Nanobody design against a DUF3024 domain-containing protein

The site on this target, a DUF3024 domain-containing protein from Chloroflexota, posed a problem of mixed chemistry. A strand rich in aromatic and aliphatic side chains lay beside a helix bearing charged ones, so a binder had to cover nonpolar surface while accommodating charges and polar backbone groups. All the structures and binding effects described here were computed by a structure prediction model, and none was measured in a laboratory.

Target sequence: MTPDDFERDVRAIVAAWAYICWIYLLDKTKRAVKMRLHIDNECFVQVYANLQKSLISYTLVLNRTRIYGRDYDGGKWHRHPYDAPESHDFSDEGSRETSLSEFLAEAQLILQASGIL

Starting nanobody: QVQLVESGGGLVQAGGSLRLSCAVSGRTLTLEAVGWFRQAPGKEREFVAGIVLWNDKTYVADSAKGRFTISRDNAKNSVYLQMDSLKPEDTALYYCAAWRAYPLRRPFAEEWVDYWGQGTQVTVSS

This is the structural model for those sequences.
């Protein structure tokens, strides 16, 4: 998988999620891609992948602060839970393999419960 | 950090053809789309055609559909507007535009344009 393939896959997935309003490509190199999937000016899902290093990061940002996240690093997933975003959750749920579609579903529920959606 | 330079405008007789070029330079890898607007004297600026850079999908305004074609050449970092069957009402200042954000509900919205060219004049005589 290349950064171009990853970007194309992200754009195809996002089309199914009506709460995402615009896409912003922050950076793309031969090894990595960073995108923001915006709900509004202050709220977005940031997607980062370094395909050479096998790193993936999904981050829900509100008002410049991470409020939820899931990362793949060192061959393992972990979660930054909504109630403790600075912590690393390596439990069975926190280490569960997570697709972008699954992350967007989780983010939508968090935003609905927070009254943002 | 993105510059757009238009060329290829000029005077052409009705029924004729003209090809506009937009040279795109600078930090171009983060652009989402490039397109063309035009403004005739005394009128509001209007969308003409656009191309989405990650999938090469093209859009042409109804007033130009079937007559104008947008394309690009990645090797030259250029976007072209081929204008055929030109009419006097196509007379306008033509602007290249570029977007860094892609609004999923209103692609090619003028208020989302991040970079504008200086414009190139197209004049179609009878």
């Amino acid at each position: 998988m290349t950064p171009d393939d990853f970007e194309r896959d992200v754009r195809a997935i996002v089309a199914a999620w009506a709460y995402i309003c615009w896409i912003y490509l922050l950076d793309k190199t031969k090894r990595a891609v960073k995108m923001r999937l915006h709900i509004d000016n202050e709220c977005f899902v940031q997607v980062y992948a370094n395909l050479q290093k096998s790193l993936i990061s999904y981050t829900l940002v509100l008002n410049r602060t991470r409020i939820y996240g899931r990362d793949y690093d060192g061959g393992k997933w972990h979660r930054h839970p909504y109630d403790a975003p600075e912590s690393h959750d390596f439990s069975d749920e926190g280490s569960r393999e997570t697709s972008l579609s699954e992350f967007l579903a989780e983010a939508q529920l968090i935003l609905q419960a927070s009254g943002i959606l | 950090q993105v510059q757009l330079v238009e060329s290829g405008g000029g005077l052409v007789q009705a029924g004729g053809s003209l090809r506009l070029s937009c040279a795109v330079s600078g930090r171009t890898l983060t652009l989402e789309a490039v397109g063309w607007f035009r403004q005739a004297p005394g009128k509001e600026r209007e969308f003409v055609a656009g191309i989405v850079l990650w999938n090469d999908k093209t859009y042409v305004a109804d007033s130009a559909k079937g007559r104008f074609t947008i394309s690009r050449d990645n090797a030259k970092n250029s976007v072209y507007l081929q204008m055929d069957s030109l009419k006097p009402e196509d007379t306008a200042l033509y602007y290249c535009a570029a977007w860094r954000a892609y609004p999923l509900r209103r692609p090619f919205a003028e208020e989302w344009v991040d970079y504008w060219g200086q414009g190139t004049q197209v004049t179609v005589s009878s």

Residues are numbered sequentially along each chain, without an antibody numbering scheme. In the starting model, the binder's CDR3 ran along the target strand, with Tyr102 and Leu104 making backbone hydrogen bonds to target Ile23 and Cys21. In CDR1, Arg27 and Glu32 formed salt bridges with target Asp27 and Arg11, respectively. Each step applied replacements chosen by a script to the best design so far.

Step 1. Ala101→Pro and Trp112→Phe were made together in CDR3, where the alanine had rested on target Tyr24 and the tryptophan on target Trp22. The variant ranked far lower than the start and was dropped. It could not be placed reliably on the target. Proline may have distorted the backbone beside the paired strand, but the effects of the two replacements could not be separated.

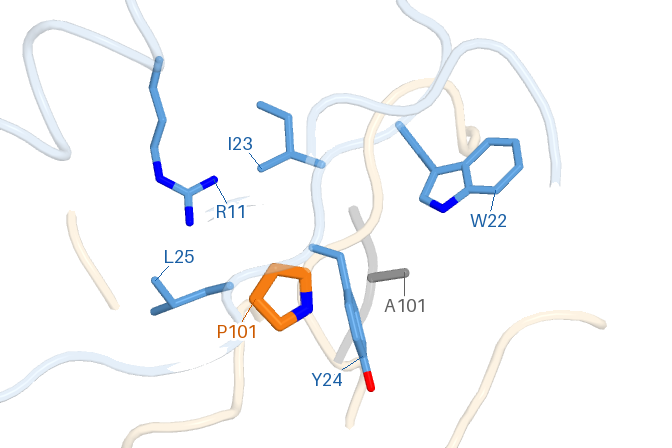
Ala101→Pro is laid onto the earlier pose, with the old side chain gray, the new one orange, and target Arg11, Trp22, Ile23, Tyr24 and Leu25 blue. The close-ups each come from a single predicted structure, whose polar contacts are dashed; the text counts only contacts that most of the models share.

Step 2. Trp54→Phe changed the CDR2 residue lying against Arg11 on the target helix. The result was a large predicted gain, and the replacement was carried forward. Phenylalanine still lay against Arg11, while binder Leu104 lost contact with target Trp22. Either ring can pair favorably with arginine's flat, charged end. The smaller one perhaps fitted more easily, though the contacts did not explain the size of the gain.

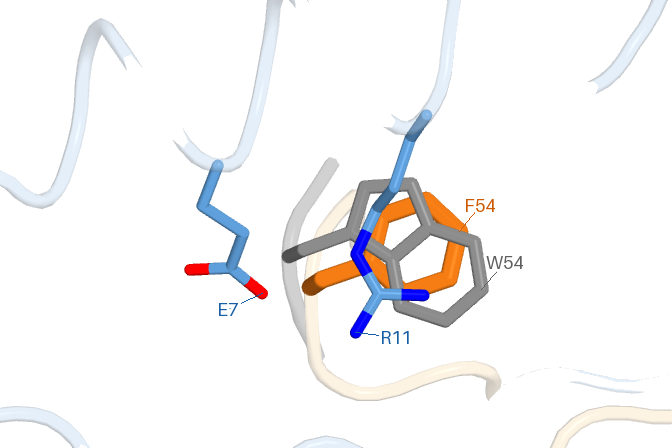
Trp54→Phe is shown with target Glu7 and Arg11.

Step 3. Arg105→Gly removed a CDR3 side chain that had hydrogen-bonded to the backbone of target Ala18, in a loop. This design was predicted to bind far worse and was set aside. The binder took a different pose, with the Gly105 backbone bonding to target His80. Losing the positive charge or loosening CDR3 may have undermined the earlier arrangement.

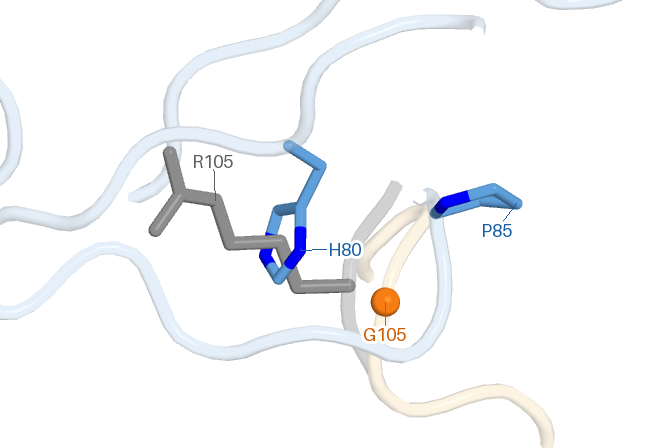
Arg105→Gly is shown near target His80 and Pro85, with the old binder laid onto the new pose.

Step 4. Val34→Ile in CDR1 and Glu110→Leu in CDR3 altered residues that had no consistent contact with the target. The pair ranked higher, and both were kept. Neither new side chain engaged the target steadily either, so the contacts offered no explanation. Better packing within the nanobody or removal of a negative charge might have helped, but neither replacement was tested alone.

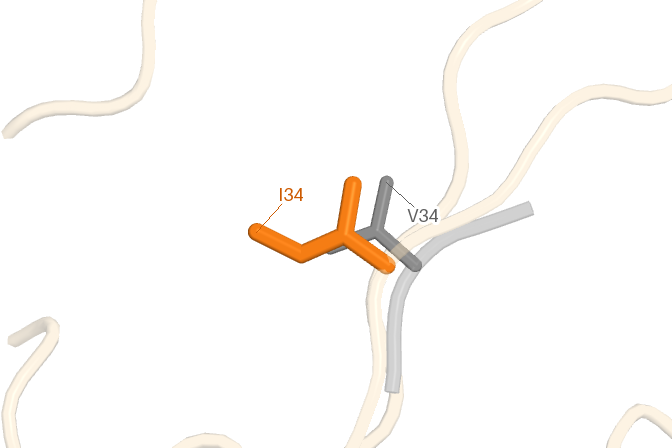
Val34→Ile is shown with no target residue near enough to draw.

Step 5. Thr30→Ile put a larger, nonpolar side chain at a CDR1 position that had nestled against target Leu25 and Leu26. The variant ranked worse and was not retained. Isoleucine only grazed the two leucines, suggesting that extra hydrophobic bulk did not fit usefully there.

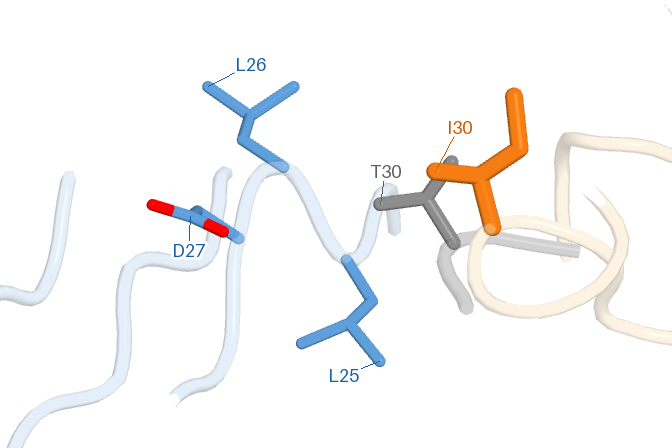
Thr30→Ile appears beside target Leu25, Leu26 and Asp27.

Step 6. Thr30→Ala shortened the same side chain where it met target Leu25 and Leu26. This brought a predicted loss, so threonine stayed. Alanine made only a glancing contact with Leu25. Since larger and smaller residues had both ranked lower, threonine's particular shape or its hydroxyl seemed to matter.

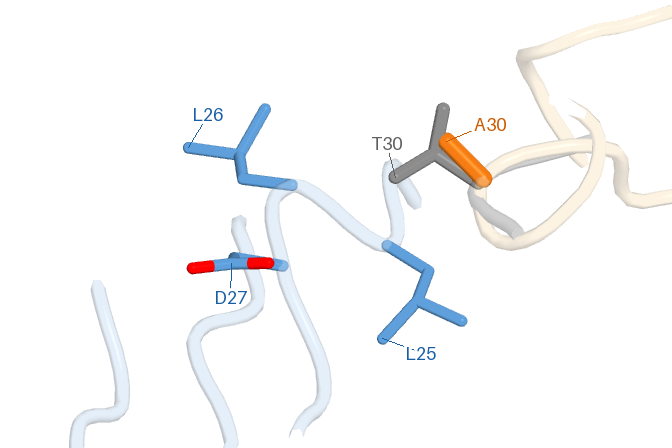
Thr30→Ala appears beside target Leu25, Leu26 and Asp27.

Step 7. Pro103→Leu replaced a CDR3 residue that had only brushed target Cys21 and Trp22. The variant was predicted to bind better and became the best design so far. Leucine touched those residues just as lightly, but binder Ala101 gained contact with target Trp22, and binder Tyr102 and Leu104 with target Ile23. Meanwhile, binder Glu32 lost its hydrogen bond to the target's Leu25 backbone, and Leu104 left target Ile20. Removing proline's backbone constraint plausibly let its neighbors settle along the strand.

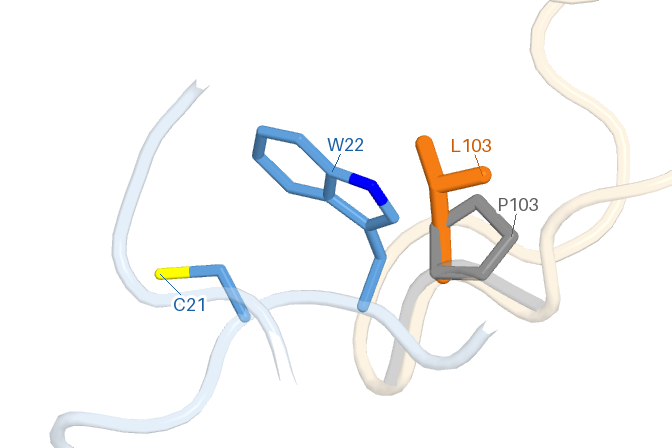
Pro103→Leu is shown with target Cys21 and Trp22.

Step 8. Phe54→Ala removed the CDR2 ring against target Arg11, while Trp112→Tyr changed the CDR3 ring against target Trp22. The combination ranked far worse and was discarded. Alanine still reached Arg11, but tyrosine had no stable contact. Binder Leu104 exchanged target Trp22 for Ile20, binder Leu103 settled on Trp22, and the Glu32 hydrogen bond returned. Reduced aromatic surface at either replaced position could have caused the loss.

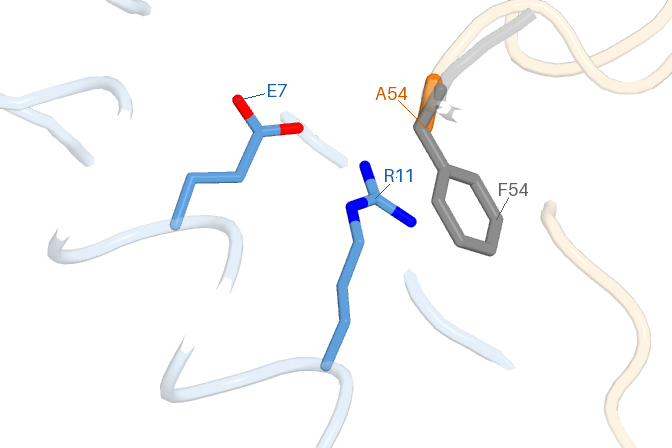
Phe54→Ala is shown with target Glu7 and Arg11.

Step 9. Tyr102→Leu changed a CDR3 residue that had both leaned on target Ile23 and paired with its backbone. A large predicted loss followed, and tyrosine was retained. Leucine preserved the hydrogen bond but lost the packing, and the pose shifted. Binder Thr30 came away from target Leu26, as did binder Ala101 and Leu104 from target Trp22. The tyrosine side chain probably helped to orient the binder in a way that backbone pairing alone could not.

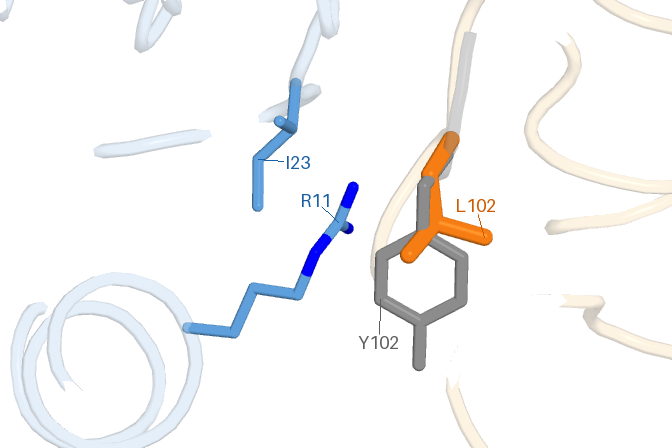
Tyr102→Leu is drawn with target Arg11 and Ile23.

Step 10. Arg105→Gln put a neutral amide in place of the charged group that had bonded to the backbone of target Ala18. The design ranked far lower and was dropped. No dependable pose emerged. Glutamine can also donate hydrogen bonds, so arginine's charge or reach seemed the likelier requirement.

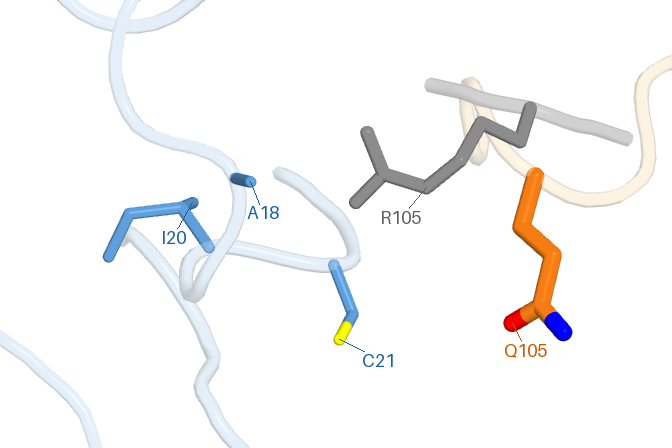
Arg105→Gln is laid onto the earlier pose beside target Ala18, Ile20 and Cys21.

Step 11. Arg100→Phe introduced a ring at the CDR3 position lying against target Tyr24. The variant was predicted to bind far worse, and arginine stayed. The model found no convincing placement for the binder. Although aromatic rings can stack, this position may have depended on a flexible, positively charged side chain beside the tyrosine.

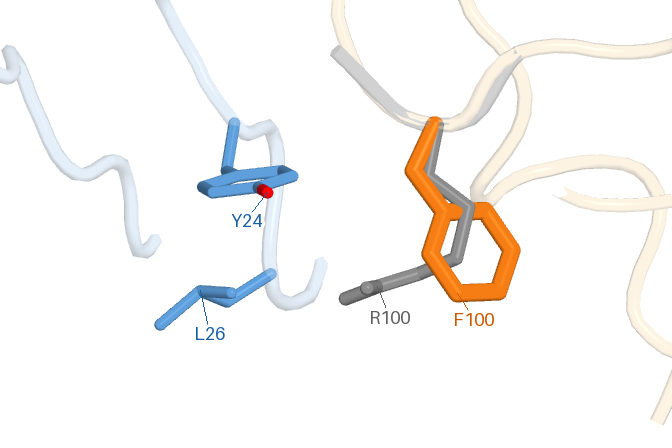
Arg100→Phe is laid onto the earlier pose beside target Tyr24 and Leu26.

Step 12. Tyr102→Ile and Leu104→Lys changed both strand-pairing residues of CDR3. Tyrosine had rested on target Ile23, and leucine on target Val14, Cys21, Trp22 and Ile23. The pair produced a large predicted loss and was rejected. Isoleucine lost the backbone bond and only skimmed Cys21 and Trp22. Lysine kept its backbone pairing with Cys21, but lay along target Ile20 and Cys21 and bonded to the backbones of target Trp17 and Ile20. Binder Arg105 also lost its bond to target Ala18. Lysine's charge probably suited the nonpolar patch poorly, though either replacement could have driven the result.

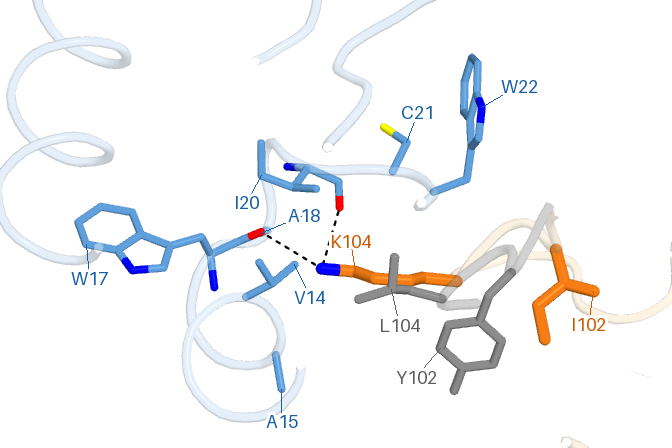
Leu104→Lys and Tyr102→Ile are shown with target Val14, Ala15, Trp17, Ala18, Ile20, Cys21 and Trp22.

Step 13. Leu104→Trp enlarged the side chain seated among target Val14, Cys21, Trp22 and Ile23. It ranked far worse and was not kept. The binder's position became uncertain, suggesting that the space between helix and strand could accept leucine but not a bulky, rigid indole.

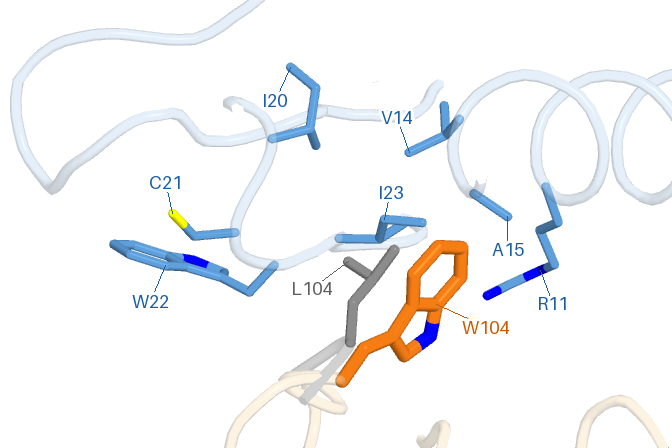
Leu104→Trp is laid onto the earlier pose among target Arg11, Val14, Ala15 and Ile20 through Ile23.

Step 14. Ala101→Val added branching to a CDR3 residue tucked against target Trp22 and Tyr24. The design was predicted to bind worse, so alanine remained. Valine still met both residues. Binder Arg100 gained a hydrogen bond to Tyr24, and binder Leu103 and Leu104 gained contact with target Trp22 and Ile20, respectively, while binder Thr30 lost target Leu26. The added bulk may have nudged CDR1 away, but the contacts did not clearly account for the loss.

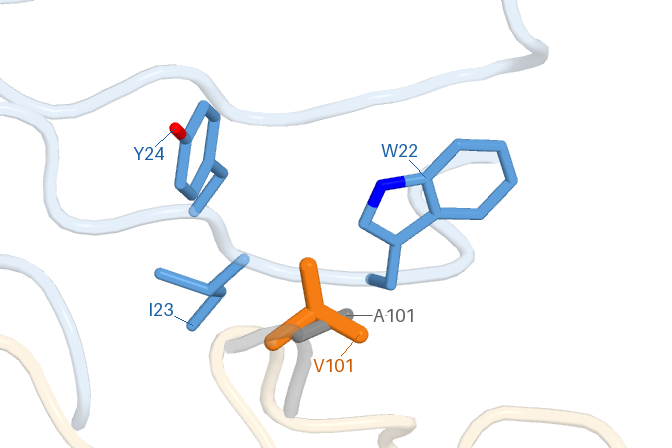
Ala101→Val is drawn with target Trp22, Ile23 and Tyr24.

Step 15. Arg105→Lys exchanged the side chain bonded to the backbone of target Ala18 for another basic one. The variant ranked about the same, and the best design so far kept arginine. Lysine made no persistent target contact, while binder Leu104 regained target Ile20. The Ala18 bond therefore appeared dispensable. A long, positively charged side chain, which glycine and glutamine both lacked, seemed the better explanation for this position's role.

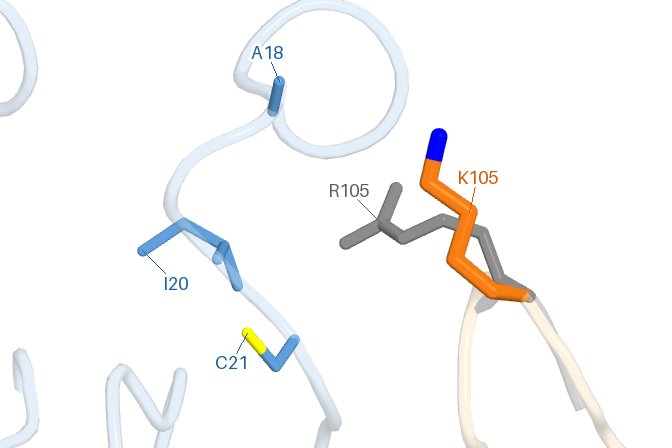
Arg105→Lys appears beside target Ala18, Ile20 and Cys21.

Step 16. Thr30→Val swapped a hydroxyl for a methyl group in the residue touching target Leu25 and Leu26. The predicted loss was large, and the replacement was dropped. No reliable pose was obtained. Because valine closely matches threonine in shape, this pointed to the hydroxyl, which isoleucine and alanine also lacked. It may have supported CDR1's conformation, as it made no evident hydrogen bond to the target. Why valine fared worst remained unexplained.

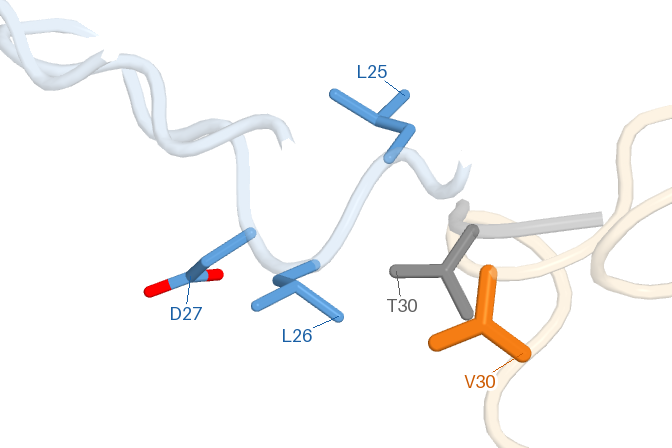
Thr30→Val is laid onto the earlier pose beside target Leu25, Leu26 and Asp27.

Step 17. Arg100→Gly removed the CDR3 side chain resting on target Tyr24. The variant ranked far lower and was discarded. It had no well-defined position on the target. Together with the phenylalanine result, this suggested a preference for arginine's charge and reach beside the ring, although glycine may also have loosened the loop.

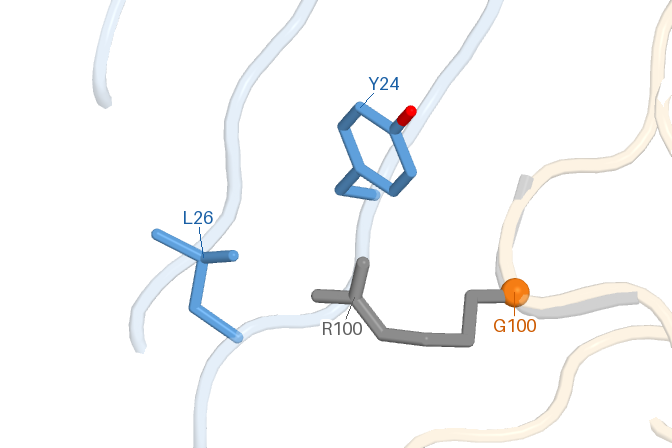
Arg100→Gly is laid onto the earlier pose beside target Tyr24 and Leu26.

The best design overall came from step 7 and carried Val34→Ile, Trp54→Phe, Pro103→Leu and Glu110→Leu. It was predicted to bind far better than the start, and its interface was modelled with confidence, although binder Arg27 no longer made its initial contacts.

Final nanobody: QVQLVESGGGLVQAGGSLRLSCAVSGRTLTLEAIGWFRQAPGKEREFVAGIVLFNDKTYVADSAKGRFTISRDNAKNSVYLQMDSLKPEDTALYYCAAWRAYLLRRPFALEWVDYWGQGTQVTVSS

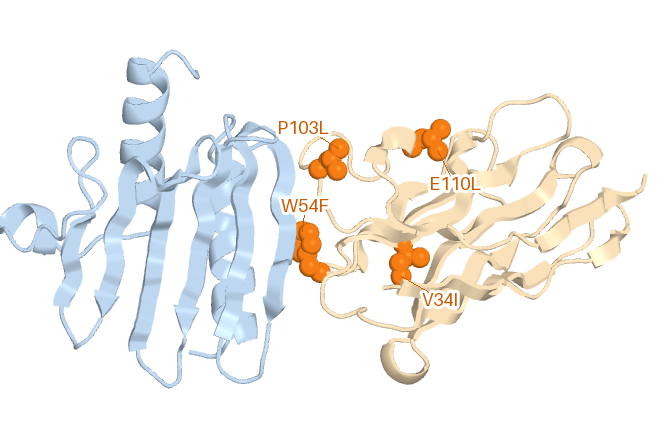
The final complex is shown with the target pale blue, the binder pale orange, and side chains that differ from the start as orange spheres.

The predictions favored a binder whose CDR3 paired with the backbone of target Cys21 and Ile23, using tyrosine at 102 and a leucine at 104 that reached toward target Val14. Around that core they favored arginine at 100 against target Tyr24, a small alanine at 101, leucine over proline at 103, and arginine or lysine at 105. On the flanks, they preferred threonine at 30 against the target's leucines and phenylalanine over tryptophan at 54 against target Arg11. Binder Glu32 supplied a salt bridge to Arg11 and binder Trp112 covered target Trp22, though neither was tested alone, and binder Ile34 and Leu110 were supported only as a pair. The changes to avoid, by these predictions, were extra bulk at 101 or 104 and removal of the hydroxyl at 30, the aromatic side chain at 102, or the positive charge at 100 or 105.